# Exploring a nanobody interface with a DUF736 protein

The target is a bacterial DUF736 domain-containing protein.

Target sequence: MANIGTFTAQNNGFTGTVRTLTLNVKARFIPCDKSSEHAPDFRIQTLGGYDIGAAWQKISQAERPYLSVTLDDPSFPATLYARLIEEENGKHQLIWSRSKPSA

Starting nanobody, numbered sequentially along its chain: EVQLVESGGGLVQPGGSLTLSCAASGSTFSNYITAWYRQAPGKKRELVAGIYRSGIPFYMDSVKGRFTISRDNAKNSVYLQMNSLRAEDTAVYYCAAYRSYTDDEKYWGQGTLVTVSS

This is the structural model for those sequences.
Amino acid sequence: MANIGTFTAQNNGFTGTVRTLTLNVKARFIPCDKSSEHAPDFRIQTLGGYDIGAAWQKISQAERPYLSVTLDDPSFPATLYARLIEEENGKHQLIWSRSKPSA
Amino acid sequence: EVQLVESGGGLVQPGGSLTLSCAASGSTFSNYITAWYRQAPGKKRELVAGIYRSGIPFYMDSVKGRFTISRDNAKNSVYLQMNSLRAEDTAVYYCAAYRSYTDDEKYWGQGTLVTVSS
């Protein structure tokens, strides 16, 4: 698992940076209208309004809330899967994991 | 340190509505993520809905469209509006506040019982 971003809760969402060896992009988590049970809770856009992903509210086995995040773009070699979690100091960390479903 | 007190639980008919309240003392809700959990007899405690420090709400799929969470900073209180209640919503509802996802320090209220029955 790796930390690929730091986000701050602002207004109705989160704002921060996704940073990997090949990415350095500012992004926002924007609340979605809840049109169905399985619709995402947030869209994730770059600051210019370009859609880059989505997030779903989940709970871990330790009874902790987190956002399950997918990021994808034609320039990515593969979809990025991550969790957004709140750590000490109130910062939210975007933690990449290998929890991808079957290959 | 924050102390949490839930209220508003009771007996309600299926399809009815109920509003739960969580009042904080010792600190303000703006310093915490606040969430409602519930535990039915014989089941694991589950997250229902929550609100981040910024006031952004989030909901689990089982309650989306039926429950609404809100915060009143002037009253230092968080509310859970529960509509279209079902027998499966019967549980003890807990208010909880978190400092950090990775820290085990959680603050819990004592719970308020909601019974959905004819």
């Amino acid at each position: 698992m790796a930390n690929i971003g730091t986000f701050t809760a602002q207004n109705n969402g989160f704002t921060g940076t996704v940073r990997t060896l090949t990415l350095n992009v500012k992004a926002r988590f924007i609340p979605c209208d809840k049109s169905s049970e399985h619709a995402p809770d947030f869209r994730i856009q770059t600051l210019g309004g370009y859609d880059i992903g989505a997030a779903w509210q989940k709970i871990s086995q330790a009874e902790r809330p987190y956002l399950s995040v997918t990021l994808d773009d034609p320039s990515f070699p593969a979809t990025l899967y991550a969790r957004l979690i709140e750590e000490e100091n109130g910062k939210h960390q975007l933690i990449w994991s290998r929890s991808k479903p079957s290959a | 340190e924050v102390q949490l007190v839930e209220s508003g639980g009771g007996l309600v008919q299926p399809g009815g509505s109920l509003t739960l309240s969580c009042a904080a003392s010792g600190s303000t809700f703006s310093n915490y993520i606040t969430a409602w959990y519930r535990q039915a007899p014989g089941k694991k405690r589950e997250l229902v809905a929550g609100i981040y420090r910024s006031g952004i709400p989030f909901y689990m799929d089982s309650v989306k469209g039926r429950f609404t969470i809100s915060r009143d900073n002037a009253k230092n209180s968080v509310y859970l509006q529960m509509n279209s209640l079902r027998a499966e919503d019967t549980a003890v509802y807990y208010c909880a506040a978190y400092r950090s996802y990775t820290d085990d320090e959680k603050y819990w209220g004592q719970g308020t019982l909601v019974t959905v029955s004819s």

All structures and binding outcomes here are computer predictions, not measurements.

## 1. Thr102Ser

Binder Thr102, in CDR3, only grazes target Glu87. If we introduce Thr102Ser, should we expect the binder to improve?

Prediction: Yes, improvement is expected, and this mutant becomes the working design. Ser102 hydrogen-bonds to target Glu87, and the backbone of binder Ser100 bonds to target Arg64. Losing the methyl group may let the hydroxyl orient more freely.

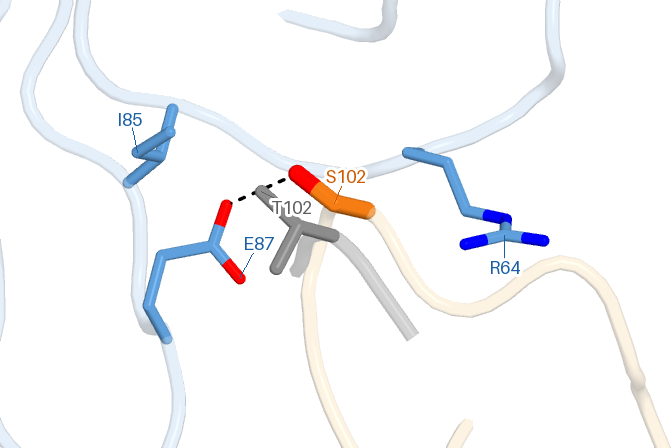
Thr102Ser, with the old side chain gray, the new one orange, and target Arg64, Ile85 and Glu87 blue. Each close-up shows one of several predicted models, with close polar atoms joined by dashes; the text counts only contacts that most of the models share.

## 2. Ser54Trp/Asp104Trp

Binder Ser54, in CDR2, hydrogen-bonds through its backbone to target Glu86, while CDR3's Asp104 brushes target Arg64. Does Ser54Trp/Asp104Trp improve, impair or maintain predicted binding?

Prediction: It likely impairs binding greatly. No reliable pose emerges. The bulky rings may crowd the interface, but neither mutation can be blamed individually.

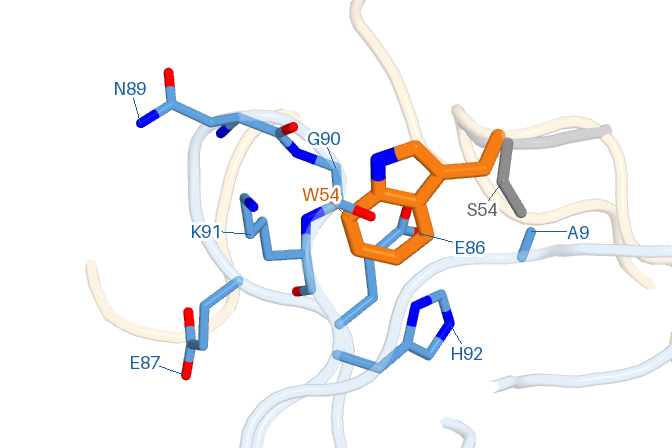
Ser54Trp, overlaid on the earlier pose, near target Glu86, Gly90 and His92.

## 3. Lys106Arg

In CDR3, Lys106 bonds to the backbone of target Glu63 and lies against the similarly charged target Arg64. How does Lys106Arg compare with the working design in predicted affinity?

Prediction: It matches closely and is not kept. Arg106 adds a salt bridge to target Glu63 and a bond to the backbone of target Ala62. Its positive charge remains beside target Arg64, perhaps limiting any gain.

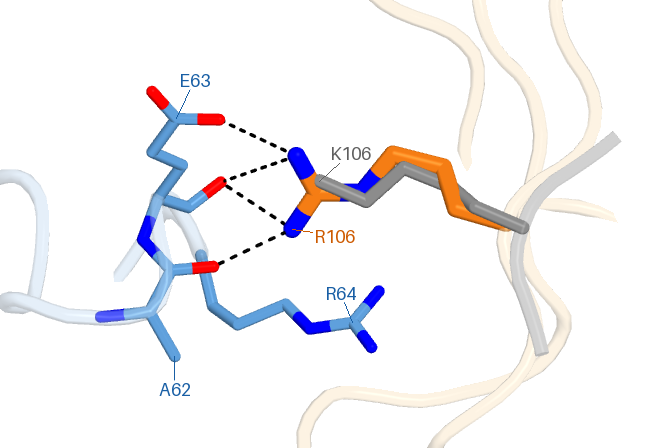
Lys106Arg beside target Ala62, Glu63 and Arg64.

## 4. Arg53Tyr

CDR2's Arg53 rests against target Glu86 and bonds to it through the binder backbone. Should we expect Arg53Tyr to improve the binder?

Prediction: No, expect a steep decline. The mutant cannot be placed on the target with confidence. A rigid aromatic ring may fit poorly here.

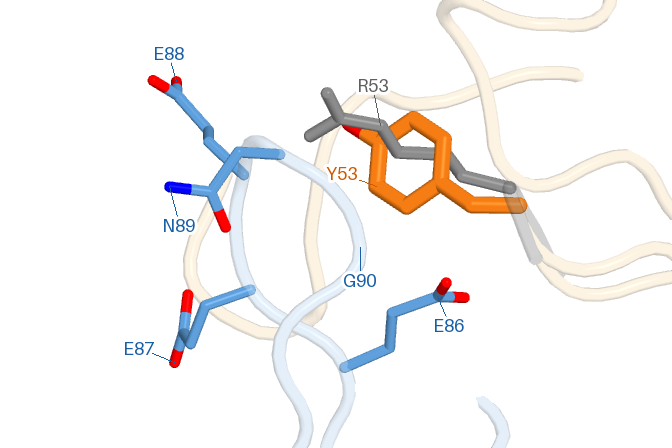
Arg53Tyr beside target Glu86 through Gly90.

## 5. Arg53Ala

Arg53Ala trims away most of that same binder side chain lying against target Glu86. Would you estimate that it improves, impairs or maintains binding?

Prediction: It likely improves binding and is carried forward. The backbone bond survives, and binder Ser54 gains a hydrogen bond to target Glu86. Binder Tyr37 and Tyr52 now meet target Glu63 and Pro65, respectively. A small residue probably lets CDR2 settle more snugly.

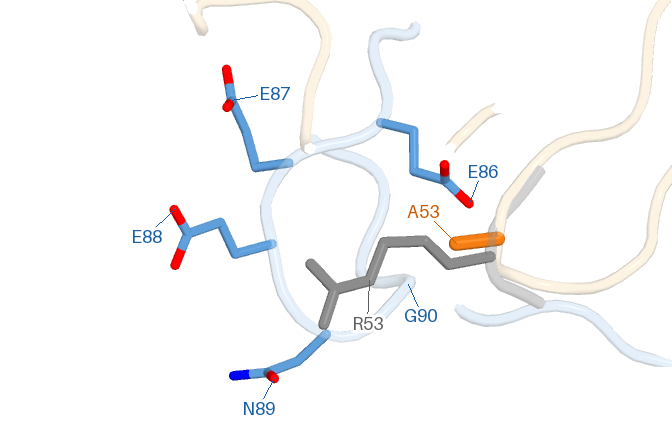
Arg53Ala beside target Glu86 through Gly90.

## 6. Tyr101Ser

CDR3's Tyr101 nestles among target Arg64, Pro65, Tyr66 and Ile85, hydrogen-bonds to target Arg83, and pairs backbones with target Glu86. How does Tyr101Ser compare with the working design?

Prediction: It falls short. Ser101 only skims the target, and binder Ser100 and Ser102 lose their bonds to target Glu87. Serine seems too small to anchor the loop.

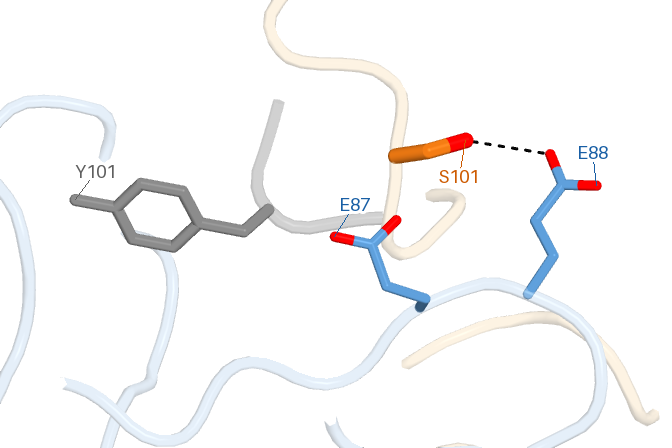
Tyr101Ser near target Glu87 and Glu88, with the old binder overlaid on the new pose.

## 7. Ile56Leu

CDR2's Ile56 sits against target Ala9, Asn12 and Phe14. If we introduce Ile56Leu, should we expect an improvement?

Prediction: No, expect a decline. Leu56 loses target Ala9, and binder Ser54 loses a bond to target Glu86. Since the two side chains are equal in size, branching probably matters.

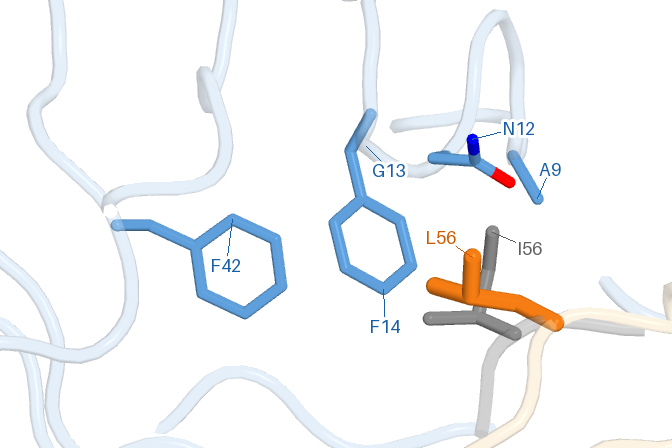
Ile56Leu near target Ala9, Asn12 and Phe14.

## 8. Ile56Ser

Ile56Ser puts a small polar residue where the binder meets target Ala9, Asn12 and Phe14. Is predicted binding improved, impaired or maintained?

Prediction: It is likely severely impaired, with no dependable pose. Together with the leucine result, this suggests that the patch needs both hydrophobic bulk and a matching shape.

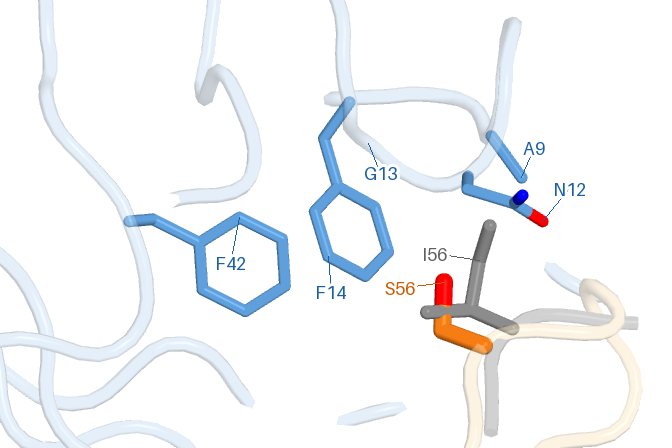
Ile56Ser near target Ala9, Asn12 and Phe14.

## 9. Tyr101Arg

Tyr101Arg replaces the binder ring lodged among target Arg64, Pro65, Tyr66 and Ile85. How does its expected affinity compare with the working design's?

Prediction: The two are about equal, so tyrosine stays. Arg101 lies against target Glu88 and bonds through its backbone to target Arg64. A long, positive side chain near acidic residues may compensate for the lost ring contacts.

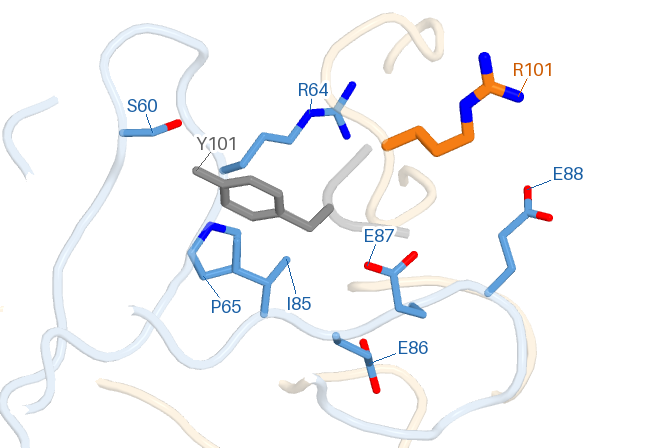
Tyr101Arg with target Arg64, Pro65 and Ile85 through Glu88.

## 10. Phe58Gly

CDR2's Phe58 presses against target Gln57 and Pro65. Should we expect Phe58Gly to improve the binder?

Prediction: No, expect a large decline. No trustworthy pose is found. Glycine removes the ring's packing surface and may also loosen the backbone.

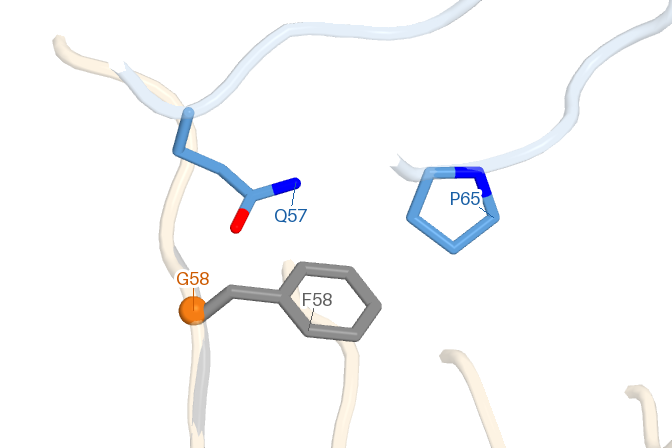
Phe58Gly, overlaid on the earlier pose, beside target Gln57 and Pro65.

## 11. Arg99Gly

CDR3's Arg99 makes only glancing contact with target Glu88. Does Arg99Gly improve, impair or maintain modelled binding?

Prediction: It likely impairs binding. Gly99 gains a backbone bond to target Arg64, but binder Arg45 loses its salt bridge to target Glu63, and bonds to target Glu86 and Glu87 disappear. Arginine may help indirectly by shaping the loop.

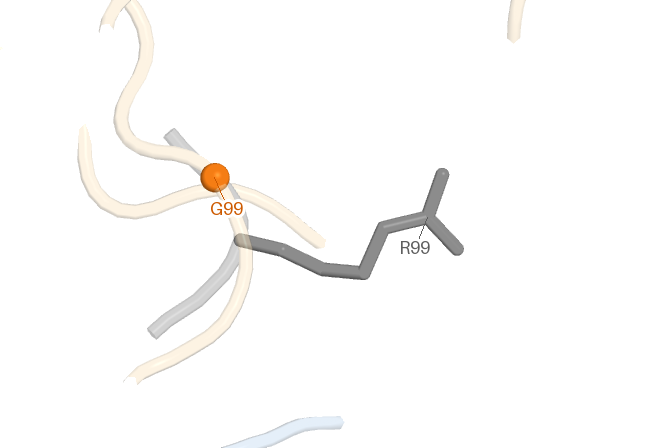
Arg99Gly, with the old binder overlaid on the new pose and no target residue near enough to draw.

## 12. Lys106Ile

Binder Lys106 now forms a salt bridge with target Glu63 and bonds to its backbone, while remaining near target Arg64. How does Lys106Ile compare with the working design?

Prediction: It outperforms the working design and replaces it. Ile106 rests against target Arg64, while the binder's framework Leu47 gains a backbone bond to target Glu63 and contact with target Pro65. Removing the repulsion that lysine and arginine share here plausibly outweighs the lost salt bridges to target Glu63.

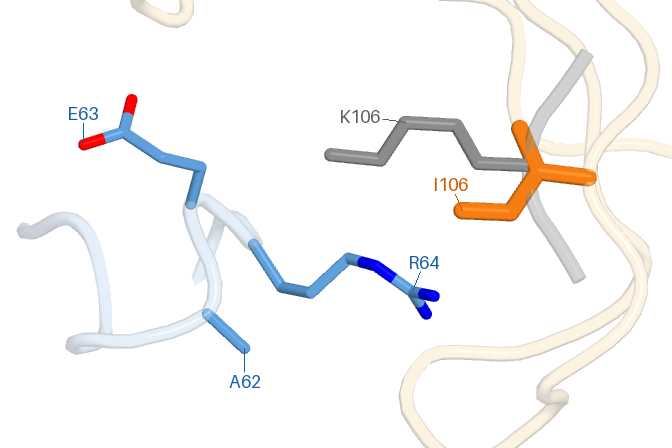
Lys106Ile beside target Ala62, Glu63 and Arg64.

## 13. Ala53Arg

Binder Ala53 holds target Glu86 through a backbone hydrogen bond. If we restore arginine with Ala53Arg, should we expect an improvement?

Prediction: No, expect a decline. Arg53 forms a salt bridge with target Glu86, but binder Leu47 and Ser54 lose their backbone bonds to target Glu63 and Glu86, respectively. Bulk here again appears to disturb the surrounding fit.

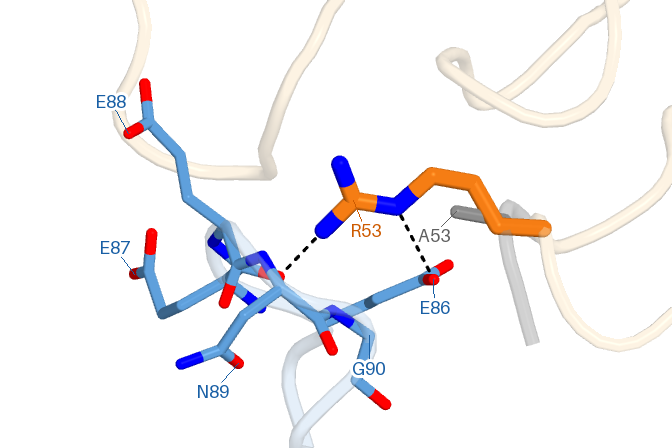
Ala53Arg beside target Glu86 through Gly90.

## 14. Tyr59Phe

CDR2's Tyr59 scarcely reaches target Gln57. Would you estimate that Tyr59Phe improves, impairs or maintains binding?

Prediction: It likely improves binding and joins the working design. The backbone of Phe59 bonds to target Gln57, and binder Leu47 meets target Arg64. Removing the hydroxyl may let the ring shift and bring the backbone closer.

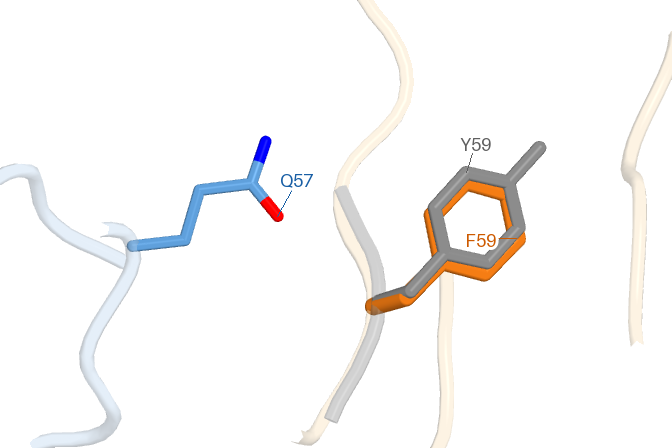
Tyr59Phe beside target Gln57.

## 15. Phe59Leu

Binder Phe59 now has that backbone bond to target Gln57. How does Phe59Leu compare with the working design in computed affinity?

Prediction: It falls short. The bond disappears, as does the contact between binder Leu47 and target Arg64. Hydrophobicity alone seems insufficient, and a plain aromatic ring may position the backbone best.

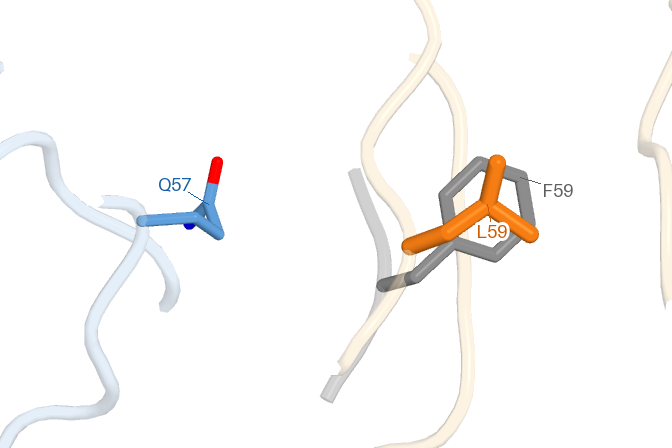
Phe59Leu beside target Gln57.

## 16. Arg99His

Binder Arg99 lightly brushes target Glu87 and Glu88. If we introduce Arg99His, should we expect the binder to improve?

Prediction: No, expect a sharp decline. His99 gains a backbone bond to target Arg64, but binder Ile33 leaves target Glu86, and binder Tyr37 and Leu47 lose contacts with target Glu63. As with glycine, the scattered changes suggest a shifted fit.

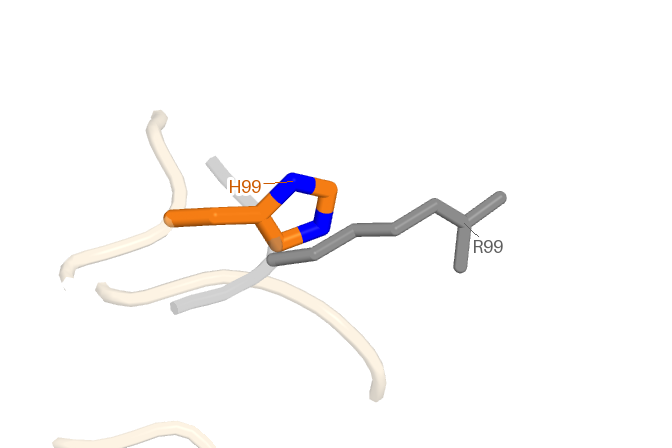
Arg99His, with no target residue near enough to draw.

## 17. Phe29Val/Ser102Arg

CDR1's Phe29 has no lasting target contact, while CDR3's Ser102 hydrogen-bonds to target Glu87. Does Phe29Val/Ser102Arg improve, impair or maintain predicted binding?

Prediction: It likely improves binding, and both mutations are kept. Arg102 lies against target Ile85 and forms a salt bridge with target Glu87, while Val29 still makes no stable contact. Charge pairing is a plausible reason, but neither mutation is tested alone.

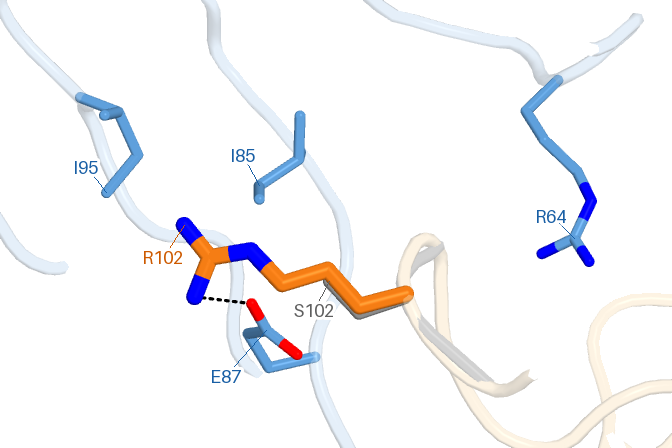
Ser102Arg with target Arg64, Ile85, Glu87 and Ile95.

## 18. Tyr98Pro

CDR3's Tyr98 leans on target Arg64. How does Tyr98Pro compare with the working design?

Prediction: It falls far short. Pro98 meets target Pro65 instead, and binder Leu47 loses its hold on target Glu63. Proline removes the aromatic surface and constrains the backbone, which may redirect CDR3.

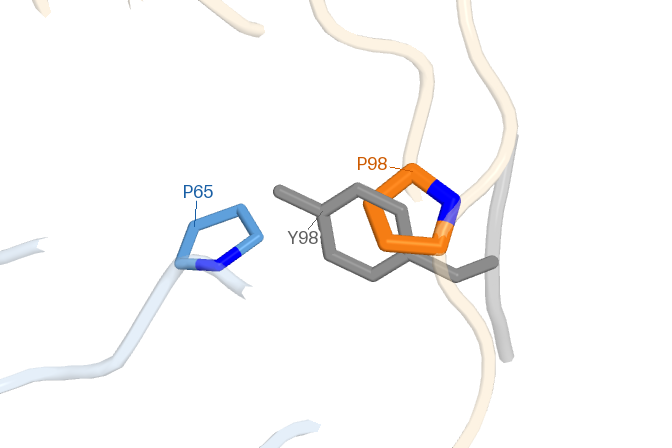
Tyr98Pro near target Pro65, with the old binder overlaid on the new pose.

## 19. Tyr101Asp

Binder Tyr101 contacts target Arg64, Pro65, Tyr66 and Ile85, with hydrogen bonds to target Arg64, Arg83 and Glu86. Should we expect Tyr101Asp to improve the binder?

Prediction: No, expect a large decline. Asp101 merely grazes target Glu88, and binder Tyr37 loses its contacts with target Glu63. Aspartate is probably too short to pack here and may be repelled by the target's glutamates.

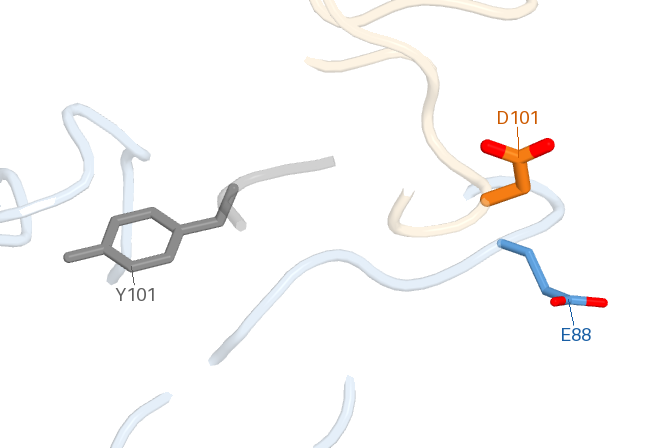
Tyr101Asp near target Glu88, with the old binder overlaid on the new pose.

## The final design

Mutant 17 is the best overall, with far better predicted binding than the starting nanobody. Relative to the start, it carries Phe29Val/Arg53Ala/Tyr59Phe/Thr102Arg/Lys106Ile.

Final sequence: EVQLVESGGGLVQPGGSLTLSCAASGSTVSNYITAWYRQAPGKKRELVAGIYASGIPFFMDSVKGRFTISRDNAKNSVYLQMNSLRAEDTAVYYCAAYRSYRDDEIYWGQGTLVTVSS

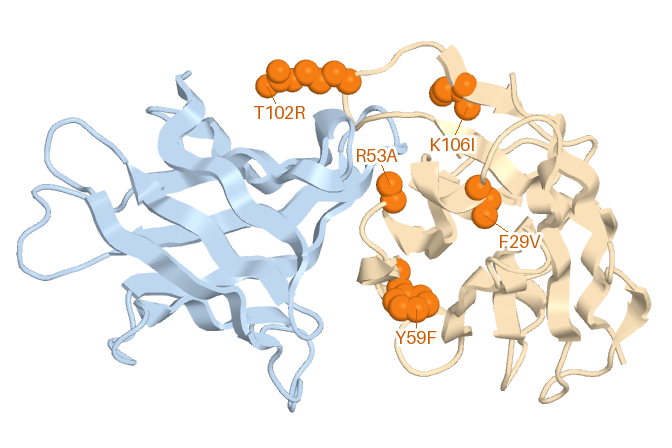
The final complex, with the target pale blue, the binder pale orange and the changed side chains as orange spheres.

## What this target wants from a binder

The predictions favor a binder that grips both target Glu63 through Tyr66 and the largely acidic target stretch from Ile85 through Glu88. Binder framework residues Tyr37 and Leu47 support this fit at target Glu63, though neither is mutated here.

In CDR3, they favor Tyr98 and an uncharged Ile106 against target Arg64. Binder position 101 suits a large side chain, either tyrosine or arginine. Arg99 is worth keeping despite its sparse contacts. Arg102 complements target Glu87, although its predicted benefit is seen only together with binder Val29.

In CDR2, they favor a small Ala53 beside target Glu86, the branched Ile56 against target Ala9, Asn12 and Phe14, and phenylalanines at binder positions 58 and 59 near target Gln57.

The predictions argue against bulk at binder position 53, leucine or serine at 56, glycine at 58, proline at 98, short polar or acidic residues at 101, and paired tryptophans at 54 and 104. They also favor judging the whole interface, since a new salt bridge can accompany a poorer overall fit.